The target is carbon storage regulator from Gimesia, possibly just one domain of it.

Target sequence: MFVISRKTNESVFINELEVTVGWIRFNKVQLIIGFDDEIAPLEDILYESTKMEIGDEISIIAVHITKDKVRLGIDAPRGTRIDRSKGPES

Starting nanobody, numbered sequentially along the chain: QVQLVESGGGLVQAGGSLRLSCAASGNIAGNNTMGWYRQTPGSQRELVATIKRSYGIFAGNTNYVDSVKGRFTISGDNAKNTVYLQMSSLKPEDTAVYYCNLKMYVLRPLSTAEYWGQGTQVTVSS

All structures and effects on binding described here come from a prediction model, not from laboratory tests.

The first step is K52Y/Y105F/R108Y, and binding is expected to fall far below that of the starting design. In the starting binder, K52 in CDR2 hydrogen-bonds to the backbone of target D37, and R108 in CDR3 forms a salt bridge with target E53. Y105, also in CDR3, lies against the target stretch from G34 to L42 and hydrogen-bonds to the backbone of F35 and D36. Removing two positive charges and a hydroxyl may be costly on this acidic surface, but the variant has no reliable pose to confirm it.

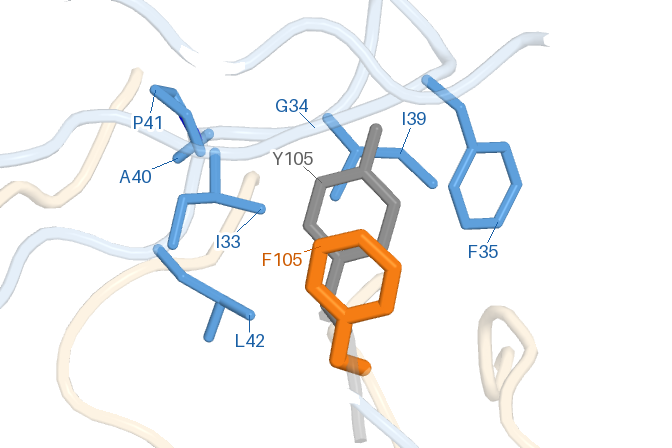
Y105F laid onto the earlier pose near target F35, I39 and L42, with the old side chain gray, the new one orange and target residues blue. Here and below, any dashes link polar atoms that lie close in one sampled model; a bond that most other predictions lack is treated as absent in the text.

Next is K52Q/I57L/L107Y, which looks like a step backward in predicted binding. Binder I57 in CDR2 rests on target I32, while L107 in CDR3 touches target L42 and makes a backbone hydrogen bond with G55. Reshaping both greasy contacts while neutralizing K52 could loosen the fit, though the new placement is uncertain.

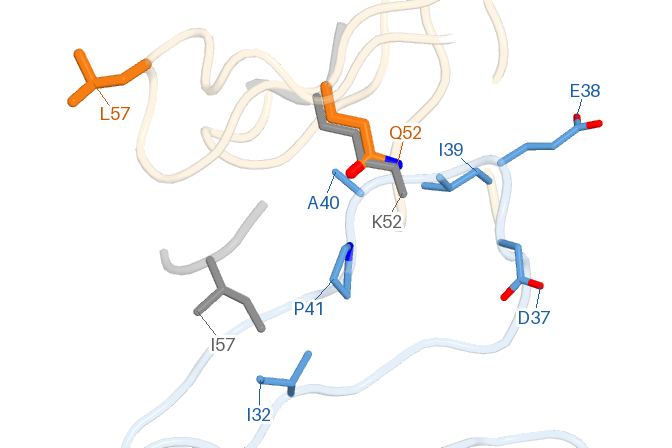
K52Q and I57L with target I32 and the loop from D37 to P41.

The predicted effect of T33I/Y105M/L107F is strongly detrimental. T33 in CDR1 hydrogen-bonds to the backbone of target E38 and A40, which an isoleucine side chain cannot do. Methionine also lacks the ring and hydroxyl of Y105. Either loss might explain why the model cannot settle on a complex, as might the bulkier residue at 107.

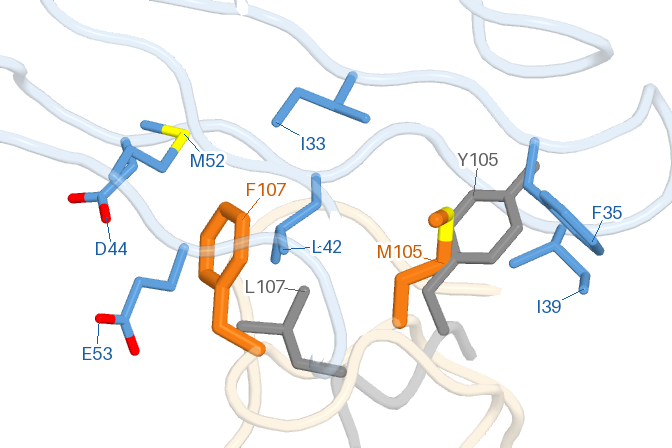
Y105M and L107F with target F35, I39, L42 and M52.

As a result of N31R/T33K/Y105H, computed affinity drops sharply. Positive charge sounds suitable for an acidic target, but these CDR1 residues bond to its backbone, N31 at P41 and T33 at E38 and A40. Long side chains probably cannot reproduce that close geometry, and histidine offers less hydrophobic surface than tyrosine. No dependable pose emerges.

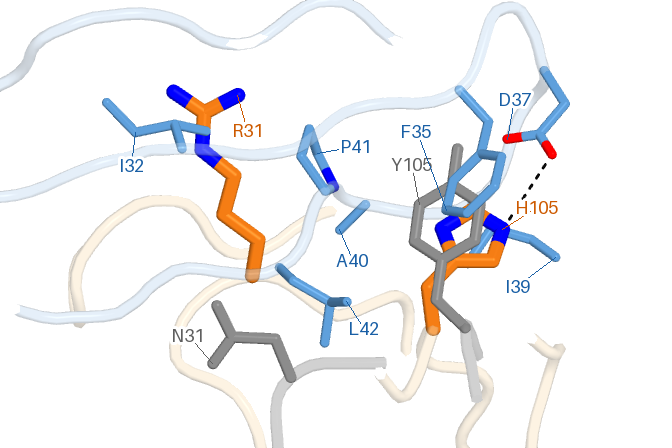
Y105H and N31R with target F35, D37, I39 and P41.

With K52D/Y105M/L110S, the modelled hold on the target loosens greatly. Aspartate puts a negative charge where the binder faces target D37 and E38. Serine gives up the leucine with which CDR3 meets target L17 and F35, and the ring at 105 is gone again. Repulsion and lost hydrophobic contact are both plausible causes, with no trustworthy structure to choose between them.

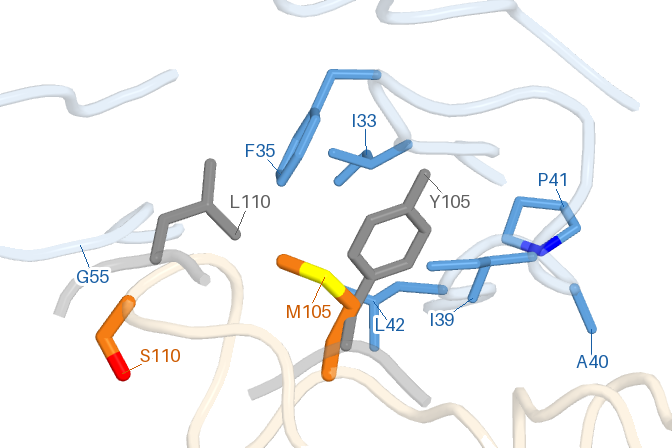
Y105M and L110S laid onto the earlier pose near target F35, I39 and L42.

Introducing N31K/G56K/Y105W is predicted to lower binding a great deal. G56 in CDR2 only grazes target E43, so a lysine could in principle reach that acid, but no convincing pose forms. The loop may need glycine's flexibility, tryptophan may be too wide for the tyrosine's site, or the N31 hydrogen bond may be missed.

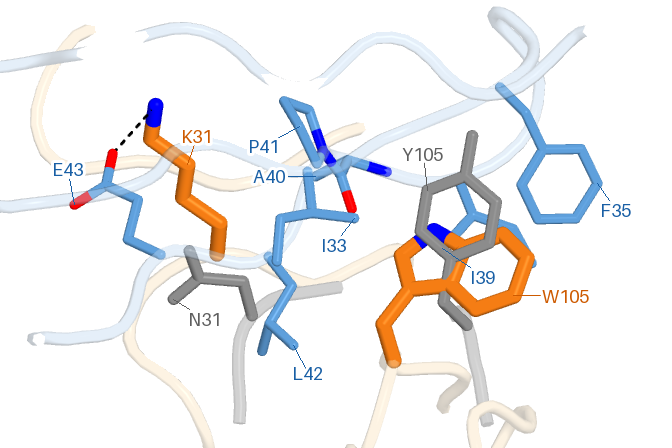
Y105W and N31K with target F35, I39, P41 and E43.

For T33F/M104W/L110S, binding is expected to fall far short of the best design so far, still the starting one. Binder M104 in CDR3 makes only glancing contact with target I39. The other swaps remove the hydroxyl of T33 and the hydrophobic side chain of L110, both of which engage the target. The variant's position is unresolved, and the blame cannot be divided.

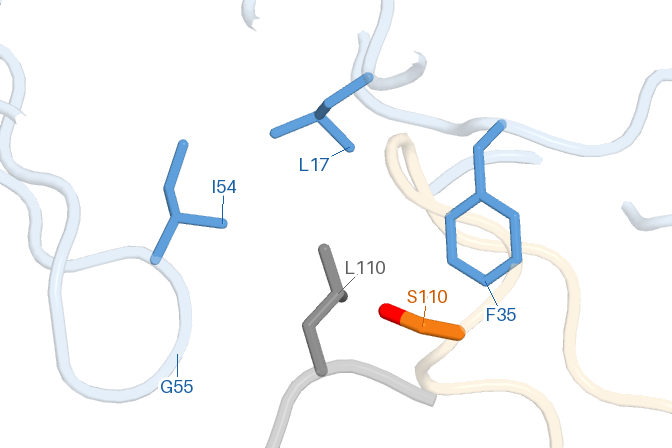
L110S laid onto the earlier pose near target L17, F35, I54 and G55.

The single swap S111G looks like a setback for predicted binding. This CDR3 serine merely brushes target F35, so its contacts do not explain the loss of a reliable pose. One possibility is that glycine leaves the loop too floppy to present its neighbors L110 and T112.

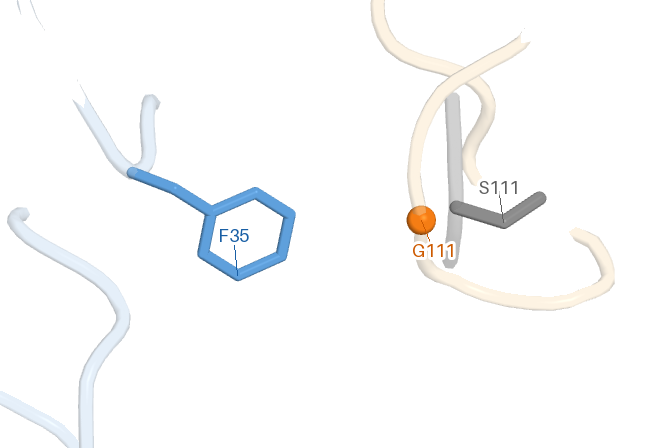
S111G beside target F35.

The computed effect of G56N/F58W/Y105R is heavily unfavorable. Binder F58 in CDR2 sits against target I32 and P41, and tryptophan needs more room there. Arginine brings a charge to the largely hydrophobic site of Y105, and position 56 again loses its glycine. Any of these could be why the binder finds no clear placement.

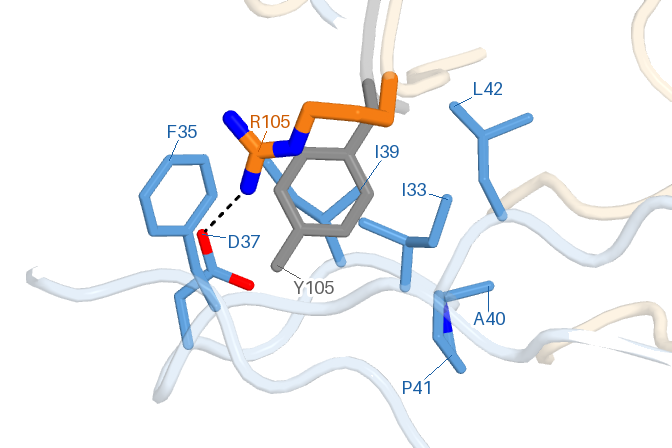
Y105R with target F35, D37, I39 and L42.

Following S54T/Y105N/S111N, predicted affinity declines steeply. Threonine keeps the hydroxyl that S54 in CDR2 offers to target E43, and position 111 has little contact to lose. That makes Y105N the natural suspect, since asparagine is too small and polar to cover target F35, I39 and L42. Without a dependable pose, this remains an inference.

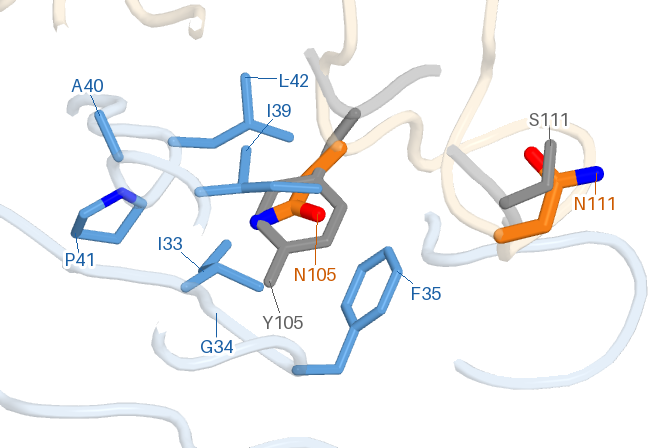
Y105N and S111N with target F35, I39, P41 and L42.

With G56K/R108T/T112M, the modelled grip becomes much weaker even though Y105 stays. Threonine at 108 cannot make the salt bridge to target E53. At 112, a long, flexible methionine replaces a compact, branched residue nestled against target F35 and I39. These changes or the lysine at 56 may be responsible, but the structure is too uncertain to tell.

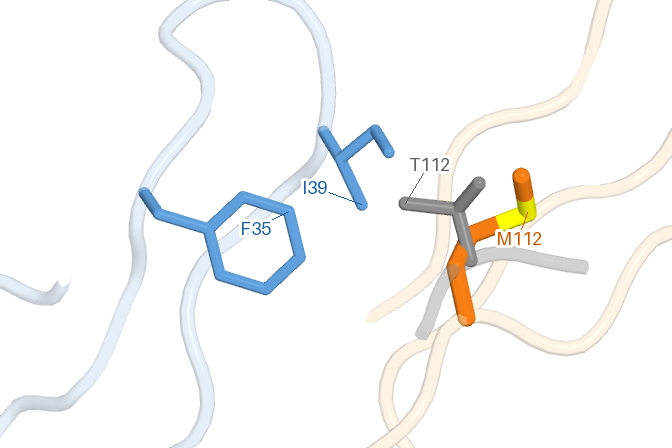
T112M beside target F35 and I39.

Introducing N31Y/F58V/L110K is expected to reduce binding severely. Tyrosine replaces the small amide that bonds to target P41, valine shortens the binder's reach toward target I32, and lysine puts a charge against target L17 and F35. All seem poor chemical matches, and the model offers no firm pose.

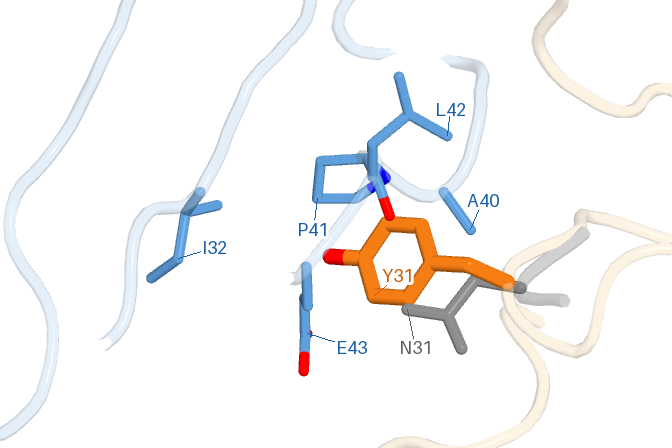
N31Y laid onto the earlier pose near target A40, P41 and E43.

With N32Y/I57W/L110W, binding is predicted to land well below the best design so far. Binder N32 in CDR1 only skims target A40, while I57 and L110 already make hydrophobic contacts. Large rings at all these positions may crowd the interface, although no credible complex is available to show a clash.

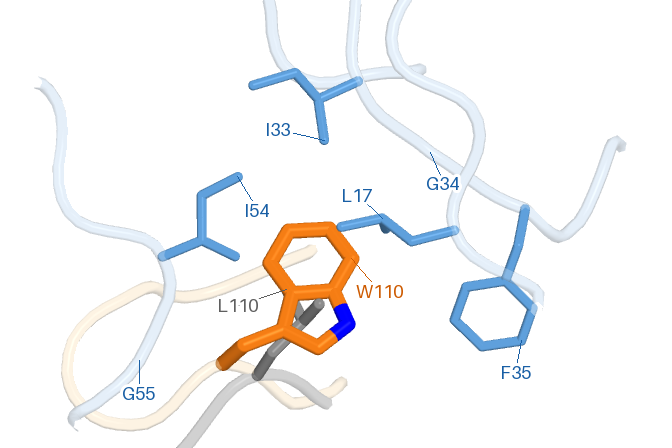
L110W with target L17, F35, I54 and G55.

Y55F/S111R/T112V looks like an improvement in predicted binding, and all three swaps carry forward. Valine keeps threonine's branched shape and its contact with target F35 and I39, while trading the hydroxyl for a methyl, which plausibly suits those greasy partners. R111 only brushes F35, as serine did, and position 55 in CDR2 has no steady contact before or after. Elsewhere, binder K52 gains contact with target E38, and T33 loses its bond to that residue's backbone. No single swap can take the credit.

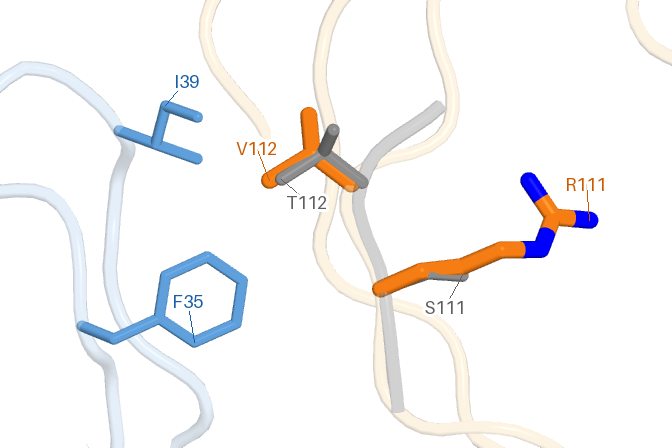
T112V and S111R with target F35 and I39.

The predicted effect of G30R/N32I/S54L is favorable, making this the best design so far. Glycine at CDR1 position 30 had no steady contact, whereas arginine lies against target E43 and forms a salt bridge with it. Binder L54 trades serine's by now faint contact with E43 for a light touch on target A40 and P41, and binder I32 still just skims A40.

The pose also shifts. Binder F55 now meets target I32 and E43, and Y105 hydrogen-bonds to target D37. Meanwhile N31 loses a hydrogen bond it had been making to E43, and K52 lets go of D37 and E38. The salt bridge and the newly engaged ring are likely contributors, though their effects cannot be separated.

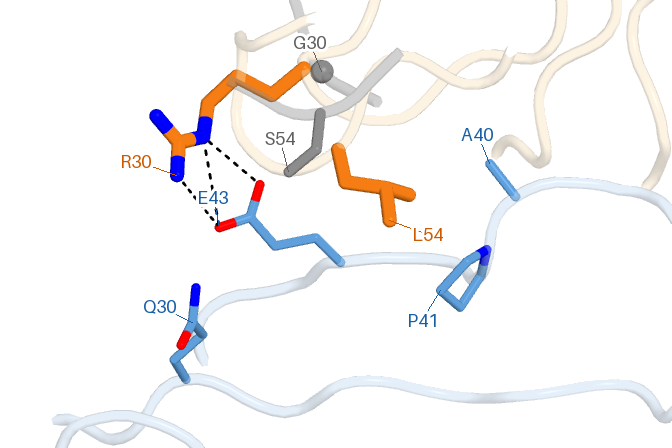
S54L and G30R with target Q30, A40, P41 and E43, the old binder laid onto the new pose.

As a result of R30K/F55M/Y105Q, computed affinity falls far below the best design so far. Lysine keeps the charge facing target E43 but lacks arginine's flat, hydrogen-bonding tip. Methionine removes the ring against target I32, and glutamine removes the one against F35, I39 and L42. The pose becomes unreliable, as it has in every variant lacking Y105, although that residue is never swapped alone.

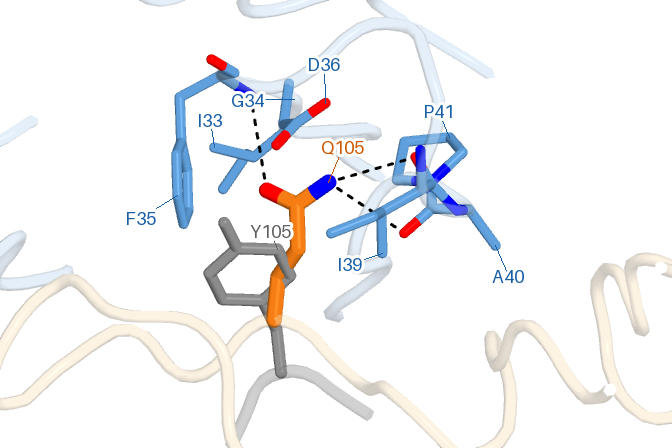
Y105Q with target F35, D36, I39 and P41.

With M104W alone, the modelled hold on the target tightens, and the swap is kept. Methionine had no steady contact in the current pose, and tryptophan only grazes target I39, so the benefit is probably indirect, perhaps from bracing CDR3. Binder T33 and K52 regain their hydrogen bonds to the backbone of target E38 and D37, respectively, and the Y105 bond moves from D37 to D36. The earlier loss with T33F/M104W/L110S may therefore reflect the other two swaps, though the background differed too.

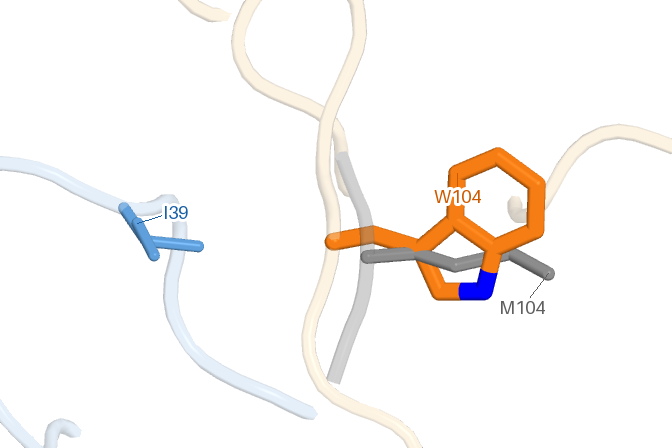
M104W beside target I39.

The best design overall carries G30R/N32I/S54L/Y55F/M104W/S111R/T112V. It has a confidently modelled interface and is predicted to bind far better than the start.

Final sequence: QVQLVESGGGLVQAGGSLRLSCAASGNIARNITMGWYRQTPGSQRELVATIKRLFGIFAGNTNYVDSVKGRFTISGDNAKNTVYLQMSSLKPEDTAVYYCNLKWYVLRPLRVAEYWGQGTQVTVSS

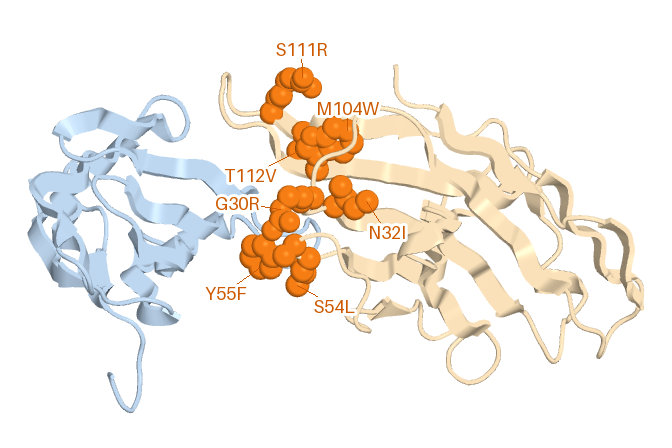
The final complex, with the target pale blue, the binder pale orange and side chains that differ from the start as orange spheres.

The predictions favor a binder that covers this target's hydrophobic residues and pairs with the acids around them. In CDR3, that means tyrosine at 105 against target F35, I39 and L42, with a hydrogen bond to D36. Medium-sized aliphatic residues surround it: L107 on target L42, M52 and I54, L110 on target F35, I54 and G55, and V112 on I39. Tryptophan at 104, the only gain traced to a single swap, seems to help from the edge. In CDR2, binder F55 and L54 cover target I32 and P41.

Positive side chains appear useful where they reach an acid, as binder R30 does with target E43, K103 with E38 and R108 with D44. The backbone of the target's D37 to P41 loop is served by hydrogen bonds from the binder's small, polar N31 and T33 and from K52.

The predictions disfavor glycine at 111. On the less direct evidence of combined swaps, they also argue against replacing Y105 or G56, putting bulky residues at 31 or 33, removing the charge at 52 or 108, and making 110 polar or oversized.